Substitutions in a nanobody against a bacterial cupin domain-containing protein

The target, a bacterial cupin domain-containing protein: MQDSFIKLTDFDKSAIYLTDYSGFSEWERHPAGDELVHVIEGETTLVLLNDGIESKNKLLSGEFLVVPQGVWHRFESPKGLKVLTITPPPTEHSIIKPG

The starting nanobody, numbered sequentially along the chain: QVQLQESGGGLVQAGGSLRLSCAASGSISRIRSAGWYRQAPGKEREFVAGIDEKRRTDYADSVKGRFTISRDNAKNTVYLQMNSLKPEDTAVYYCAVFEKPDDDDDYDHPLRKKYWGQGTQVTVSS

This is the structural model for those sequences.
């Protein structure tokens, strides 16, 4: 399955993206605001990191979760995911689990 | 076109060592960060080790002290040195590479493009 990354439109101070994605992402955060993560097809475990403690949130098709401003998170989607996000730029990335 | 060539897997006795390599070529001009992941039969893929462009590293708890990830930027290659191997380390090991962005617009997207290798089998016998 091939990853695909499409910006659909600007939306206020954010942008709406539609992404086909599989496997593990790096850790990510959005220092400028909250992010909406809405699973369109497939599934993901969205892992949020609060003070070094992981919170695993399984999202199935049709479900969504808001990632709070500045919270590190990682997608774990071995079975594949089509996800719509509303994301404020920029995005910080780290393969290293943040502290 | 992205080409990741994984090598170094095989059959090894418990307590033994293997070194995996993941060489990137084609359109991947520079590795920003990379990781090794593994998948045992009937289990989900799991993170094993990661390395960033400043050579900082992170490891899954199950492999800390036994595995070492490293990189050779001149060869565009990432390595996983696996020591003190155990039967529970038996899995297909996959390399993933996150490429360095060309320009500022790449960090606007919430997810970064990654490339996966085809996997290399590691089998640890008791």
């Amino acid at each position: 399955m091939q990853d695909s990354f499409i910006k659909l439109t600007d939306f206020d101070k954010s942008a709406i993206y539609l992404t086909d994605y599989s496997g593990f992402s790096e850790w990510e955060r959005h220092p400028a605001g909250d992010e909406l993560v809405h699973v369109i097809e497939g599934e993901t475990t969205l892992v949020l990191l609060n003070d070094g403690i992981e919170s695993k949130n399984k999202l199935l098709s049709g479900e969504f979760l808001v990632v709070p401003q500045g919270v590190w998170h990682r997608f774990e989607s071995p079975k594949g995911l089509k996800v719509l996000t509303i994301t404020p730029p920029p995005t910080e990335h780290s393969i290293i689990k943040p502290g | 076109q992205v080409q990741l060539q994984e090598s170094g897997g095989g059959l090894v006795q418990a307590g033994g060592s293997l070194r995996l390599s993941c060489a990137a070529s084609g359109s991947i001009s520079r590795i920003r960060s990379a990781g090794w992941y593994r998948q045992a039969p009937g289990k989900e893929r799991e993170f094993v080790a990661g390395i960033d462009e400043k050579r900082r590293t992170d490891y899954a708890d199950s492999v800390k002290g036994r595995f070492t990830i490293s990189r050779d930027n001149a060869k565009n290659t990432v390595y996983l040195q696996m020591n003190s191997l155990k039967p529970e380390d038996t899995a297909v090991y996959y390399c993933a590479v996150f490429e360095k962005p060309d320009d500022d617009d790449d960090y606007d997207h919430p997810l970064r493009k990654k490339y996966w290798g085809q996997g290399t089998q590691v089998t640890v016998s008791s």

All structures here, and all verdicts on whether binding rises, falls or holds, are computed rather than measured.

1. With Arg32Asn + Thr57Trp + Asp58Val + Lys113Leu, would the binder be predicted to hold the target more firmly? Result: No, far less firmly, so the starting design remains the parent sequence. In CDR1, neutral Asn32 gives up arginine's salt bridge to target Glu26, although binder Arg112 takes one up. In CDR2, Val58 loses aspartate's hydrogen bond to the target's Lys97 backbone, and Trp57 only grazes target Ile96. Leu113 in CDR3 adds target Asp3 and Ser4 to its Phe5 contact, but the polar losses may outweigh this.

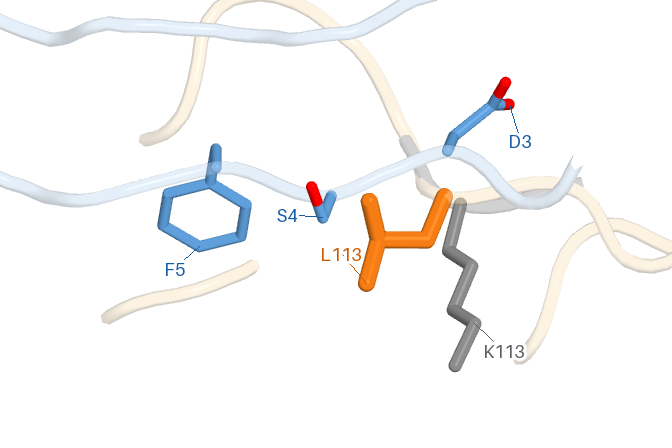
Lys113Leu beside target Asp3, Ser4 and Phe5, with the old side chain gray, the new one orange and target residues blue. Dashes in these pictures mark polar contacts in a single prediction; the text counts only contacts that most of the models share.

2. What is Phe98Arg + Pro110His likely to do to binding? Result: Likely diminish it greatly. In CDR3, Phe98 lies against target Ser25 and Glu26, and Pro110 against target Tyr17 and Thr87. Arg98 pairs with Glu26, but the binder shifts and its Arg32 loses that same partner, while His110 only brushes target Thr91 and His93. The new salt bridge seems a poor trade for two well-seated rings.

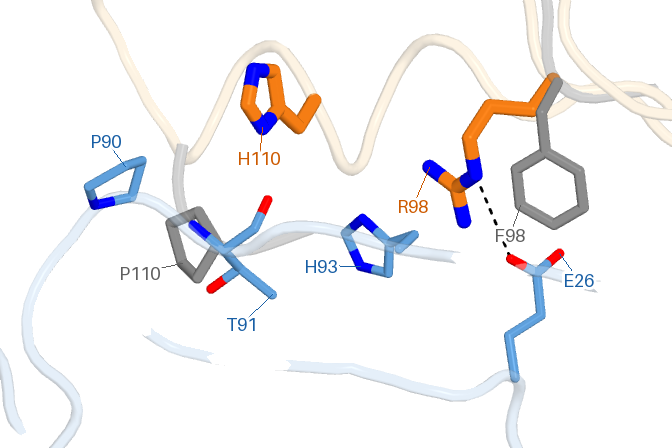
Phe98Arg + Pro110His near target Glu26, Pro90, Thr91 and His93, with the old binder laid onto the new pose.

3. Statement: Gly50Tyr + Asp52Asn would impair recognition of the target. True? Result: True, predicted recognition falls sharply, and no reliable bound arrangement emerges. In the parent sequence, these CDR2 positions face the target's C-terminal tail, Gly50 skimming Ile95 and Ile96 and Asp52 resting against Ile96. A tyrosine ring may not fit where glycine sits, though the lost charge could also matter.

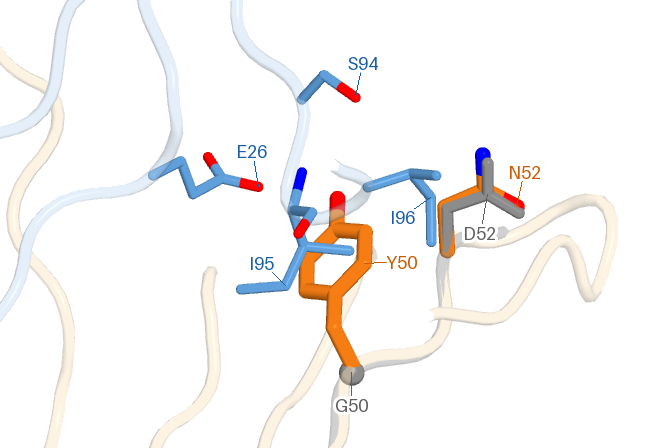
Gly50Tyr + Asp52Asn laid onto the earlier pose, near target Glu26, Ser94, Ile95 and Ile96.

4. Would Gly50Leu + Ile51Met + Phe98Leu + Leu111His give a firmer predicted hold? Result: No, a much weaker one, with no dependable placement on the target. Leu111 in CDR3 normally nestles among target Phe5, Thr19, Tyr21 and Phe75, a largely aromatic patch that may suit polar histidine poorly. The design also removes the Phe98 ring and alters two residues bordering target Ile95, so the cause is unresolved.

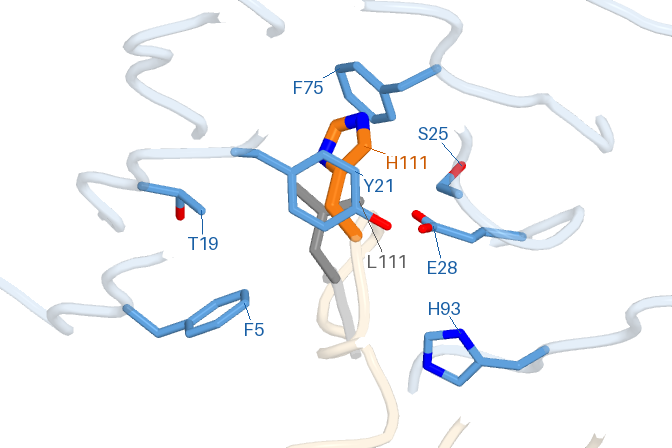
Leu111His laid onto the earlier pose, among target residues including Phe5, Thr19, Tyr21 and Phe75.

5. What is Asp108Tyr + His109Gly likely to do to binding? Result: Likely enhance it, and this design becomes the parent sequence. Tyr108 keeps aspartate's contact with target Pro89, a good partner for an aromatic ring, while its backbone hydrogen bond moves from target Tyr17 to Thr91. Gly109 gives up histidine's contacts with target Phe5, Tyr17 and Thr19, and also bonds to Thr91 through its backbone. Binder Tyr107 now reaches Phe5 and Tyr17, and framework Arg45 meets target Phe24. Glycine may let CDR3 settle more comfortably.

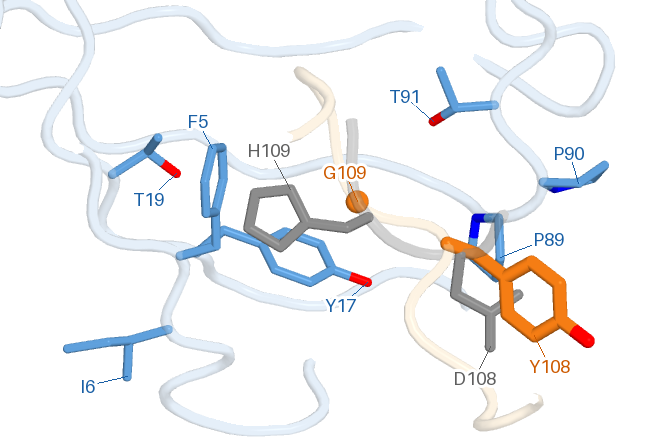
Asp108Tyr + His109Gly among target residues including Phe5, Tyr17, Pro89 and Thr91.

6. Statement: Tyr108Gly + Leu111Ile would impair recognition. True? Result: True, the modelled impairment is large. Gly108 keeps the backbone bond to target Thr91 but has no side chain to cover Pro89. Ile111 stays in the aromatic patch, exchanging target Thr19 for Ser25, and the binder's framework loses contacts with target Gly23 and Phe24. Either the missing ring or isoleucine's different branching could be responsible.

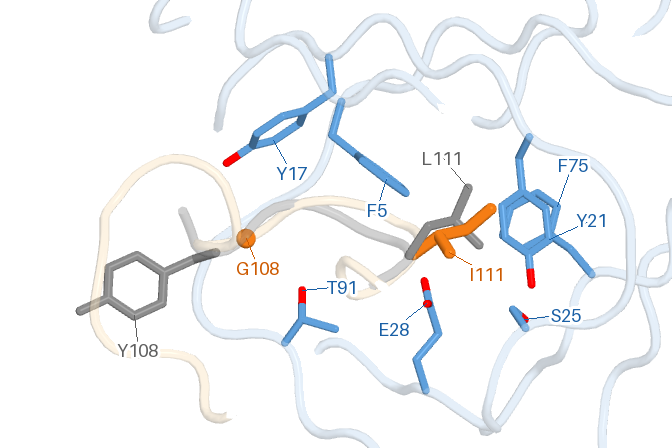
Tyr108Gly + Leu111Ile among target residues including Phe5, Tyr21, Phe75 and Thr91.

7. Carrying Asp52Tyr + Gly109Asp, would the binder be expected to grip more firmly? Result: No, much less firmly, and the model cannot place it with confidence. Tyr52 brings a bulky ring to the spot beside target Ile96. Asp109 adds a charged side chain where glycine's backbone bonds to target Thr91, which might undo the loop arrangement reached in design 5.

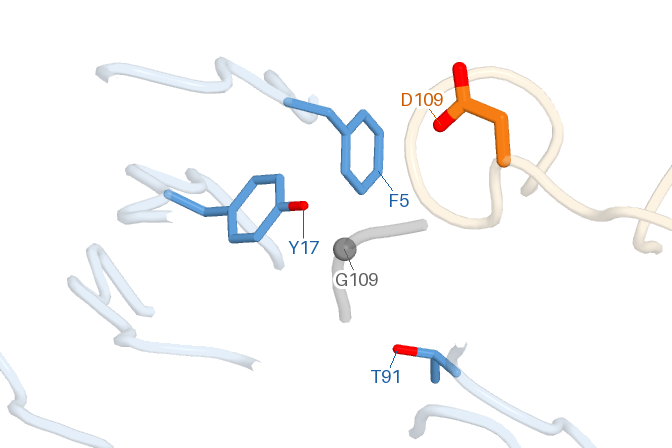
Gly109Asp laid onto the earlier pose, near target Phe5, Tyr17 and Thr91.

8. What is Gly50Asn + Arg112Asn likely to do to binding? Result: Likely diminish it severely. Asn50 gains a hydrogen bond to the backbone of target Ile95, and Asn112 in CDR3 preserves arginine's contact and hydrogen bond with target His93. Yet the binder's framework loses ground: Phe47 leaves Ile95, Arg45 leaves target Phe24 and Trp116 leaves target Gly23. A side chain at position 50 may push the surfaces out of register.

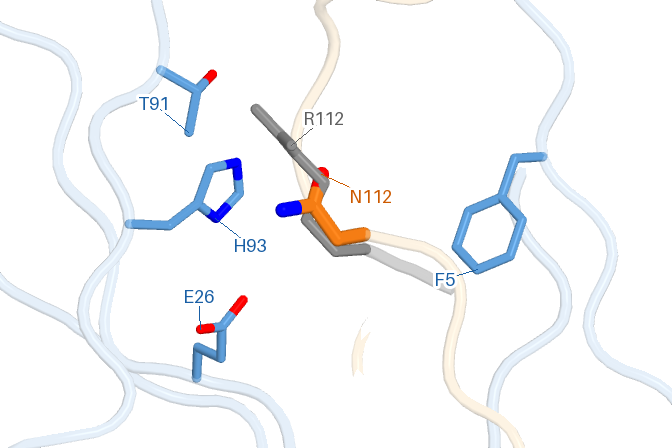
Arg112Asn near target Phe5, Glu26, Thr91 and His93.

9. Statement: Gly50Phe + Asp52Gly + Asp58His + Tyr108Glu would impair recognition. True? Result: True, predicted recognition is far poorer, and no convincing complex forms. The CDR2 substitutions add bulk beside target Ile95 and remove both aspartates that touch target Ile96. Glu108 replaces the ring against target Pro89 with a charge. Any of these could contribute.

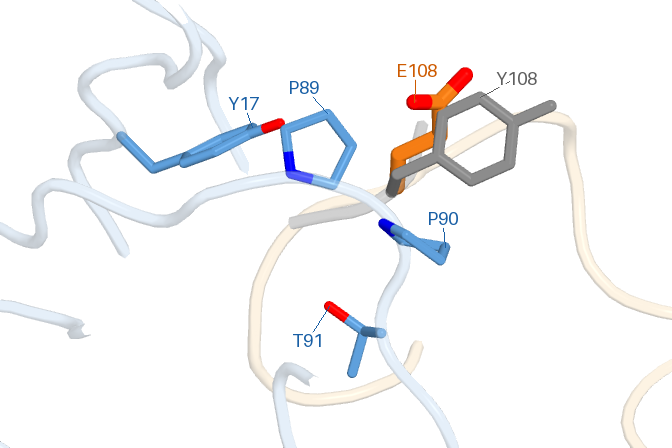
Tyr108Glu near target Tyr17, Pro89, Pro90 and Thr91.

10. With Ile28Leu + Lys113Gln, would the predicted hold be firmer? Result: Yes, firmer, and this is the new parent sequence. Position 28 in CDR1 makes no lasting target contact with either residue. Lys113 leans on target Phe5, whereas the amide-bearing Gln113 hydrogen-bonds to the target's Asp3 backbone. That bond may help, but the contacts explain the gain only partly, since binder Tyr107 leaves target Phe5 and Tyr17, and Tyr108 loses its bond to target Thr91.

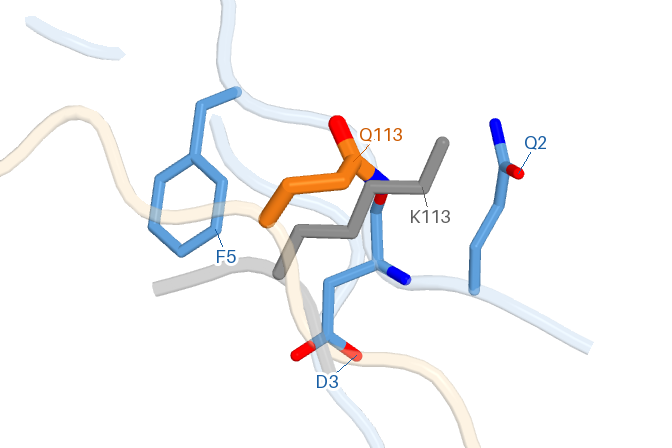
Lys113Gln beside target Gln2, Asp3 and Phe5.

11. What is Arg56Ile + Asp58Arg + Phe98Thr + Lys114Tyr likely to do to binding? Result: Likely diminish it drastically, leaving no trustworthy docking. Arg58 reverses a charge next to target Lys97, and Ile56 replaces a residue that just reaches target Ile96. Thr98 offers target Ser25 and Glu26 less surface than phenylalanine does, and Tyr114 in CDR3 cannot keep lysine's salt bridge to target Asp3. Their separate effects are unknown.

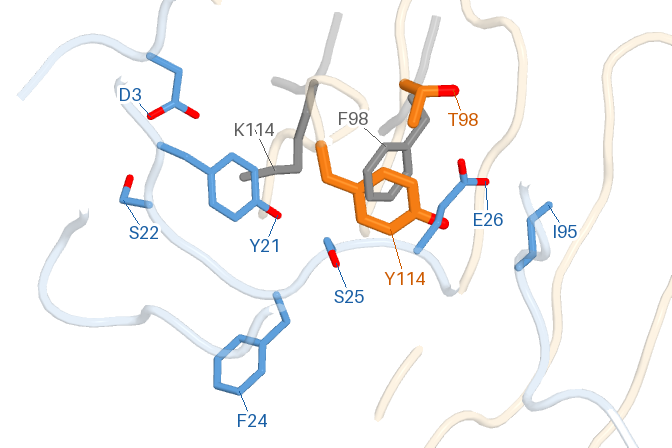
Phe98Thr + Lys114Tyr among target residues including Asp3, Tyr21, Ser25 and Glu26.

12. Statement: Asp58Phe + Pro110Phe + Arg112Ser + Lys114Arg would impair recognition. True? Result: True, the expected loss is large, and the binder finds no credible position. Arg114 conserves a positive charge, but Phe58 cannot make aspartate's hydrogen bond to target Lys97, and Ser112 has less reach toward target His93. Phe110 replaces a compact, rigid proline fitted against target Tyr17, Thr87 and Thr91, and may be too large there.

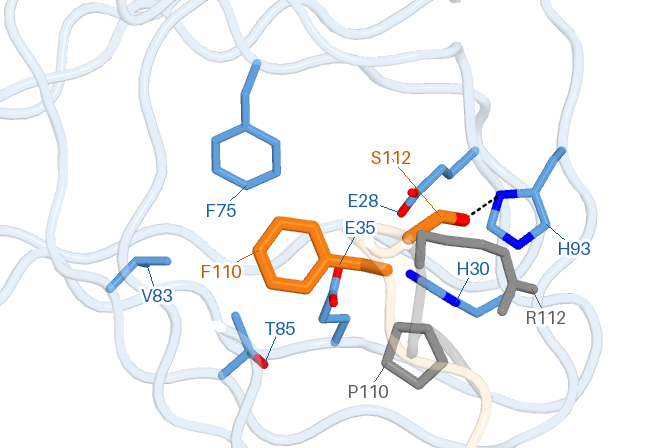
Pro110Phe + Arg112Ser among target residues including Glu28, His30, Phe75 and His93.

13. Would Asp52Thr + Asp58Ile make the modelled hold firmer? Result: No, far weaker, with no well-supported binding mode. Both aspartates touch target Ile96, so less polar replacements might seem suitable. However, isoleucine's side chain cannot hydrogen-bond to the target's Lys97 backbone, and the design removes negative charge near that lysine. This site appears to need more than hydrophobic contact.

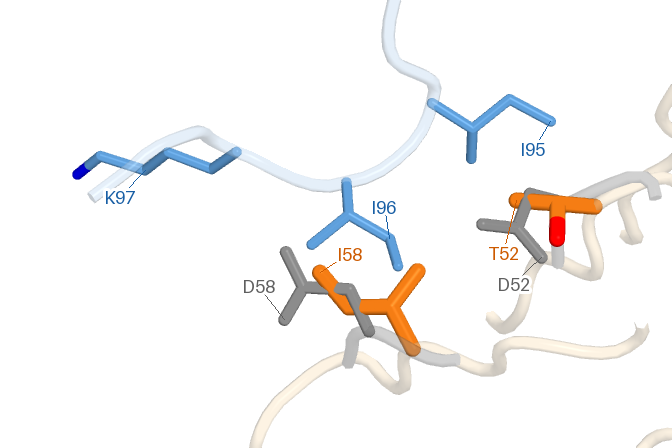
Asp52Thr + Asp58Ile near target Ile95, Ile96 and Lys97.

14. What is Lys54Arg + Arg55Gly + Tyr107Glu + Lys114Ser likely to do to binding? Result: Likely enhance it, so the design takes over as the parent sequence. Ser114 gives up lysine's salt bridge to target Asp3 and hydrogen bond to the target's Ser22 backbone, but its small hydroxyl side chain bonds to target Tyr21. Glu107 lightly touches target Phe5, Lys7 and Tyr17, while CDR2 positions 54 and 55 stay off the target. Binder Arg56 now meets target Ile96, and Trp116 meets target Phe24. A closer overall fit is plausible, though no one substitution can be credited.

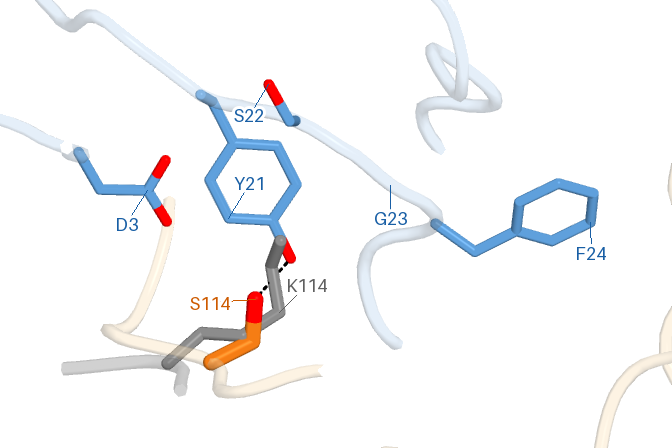
Lys114Ser near target Asp3, Tyr21, Ser22, Gly23 and Phe24.

15. Statement: Leu111Tyr + Arg112Ile would impair recognition. True? Result: Not true; predicted recognition stays about steady, and the parent sequence is kept. Tyr111 retains target Phe5 and Thr19, trading leucine's contacts with Tyr21 and Phe75 for a hydrogen bond to target Asp3. Ile112 touches target His93 as arginine does, suggesting that charge is dispensable here. Binder Asp106 loses a salt bridge to target Lys7, and gains and losses seem to cancel.

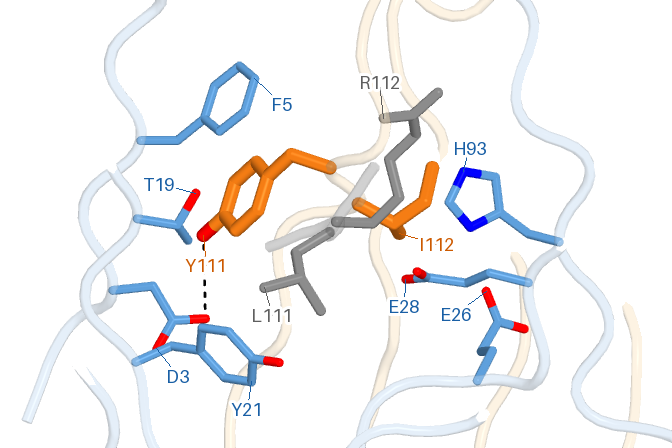
Leu111Tyr + Arg112Ile among target residues including Asp3, Phe5, Thr19 and His93.

16. With Asp52Lys + Asp58Glu, would the binder be predicted to hold on more firmly? Result: No, far less firmly. Both residues still touch target Ile96, and Lys52 adds a hydrogen bond to target Ser94. Glu58 keeps its charge but loses the bond to the target's Lys97 backbone, perhaps because it is too long. CDR3 gains some hydrogen bonds, while losing those from Pro110 to target His93 and from Asp106 in its salt bridge with target Lys7. Aspartate's length may matter as well as its charge.

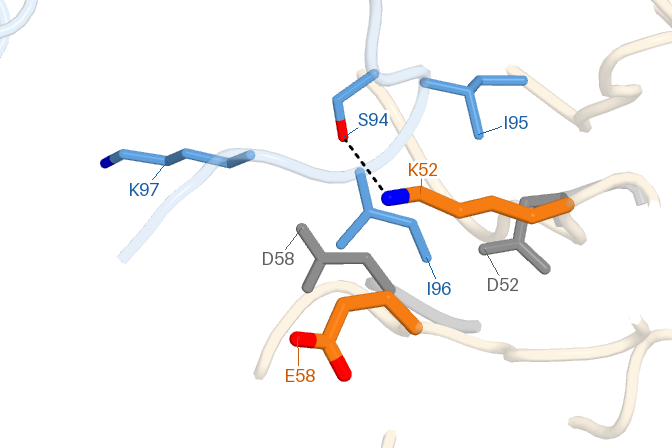
Asp52Lys + Asp58Glu near target Ser94, Ile95, Ile96 and Lys97.

The best overall is design 14, with a confidently modelled interface and predicted binding far better than at the start. It carries Ile28Leu + Lys54Arg + Arg55Gly + Tyr107Glu + Asp108Tyr + His109Gly + Lys113Gln + Lys114Ser.

Its sequence: QVQLQESGGGLVQAGGSLRLSCAASGSLSRIRSAGWYRQAPGKEREFVAGIDERGRTDYADSVKGRFTISRDNAKNTVYLQMNSLKPEDTAVYYCAVFEKPDDDDDEYGPLRQSYWGQGTQVTVSS

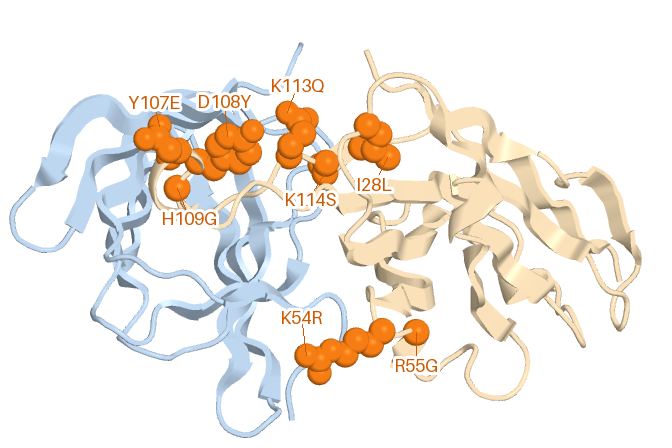
The final complex, with the target pale blue, the binder pale orange and side chains that differ from the start shown as orange spheres.

What does this target want from a binder? Every design combines substitutions, so preferences at single positions are inferences. In CDR3, the predictions favor compact proline at 110 against target Tyr17 and Thr87, and leucine at 111 among target Phe5, Tyr21 and Phe75, with tyrosine tolerated alongside Ile112. They favor tyrosine followed by glycine at 108 and 109, and neutral polar residues at 113 and 114, where glutamine lies by target Phe5 and serine bonds to target Tyr21. Binder Asp106 supplies a negative charge for target Lys7.

Target Glu26 is served by the binder's positive Arg32, hydrogen-bonding Ser33 and aromatic Phe98. Framework Tyr37, Arg45 and Trp116 provide broad surfaces for target Phe24, as Phe47 does for Ile95. Along the target's tail, the predictions favor glycine at binder position 50 and short, acidic aspartates at 52 and 58.

They argue against replacing Gly50, Asp52, Asp58, Phe98 or Pro110, since every design that does so has much weaker predicted binding, even when it adds a hydrogen bond or salt bridge.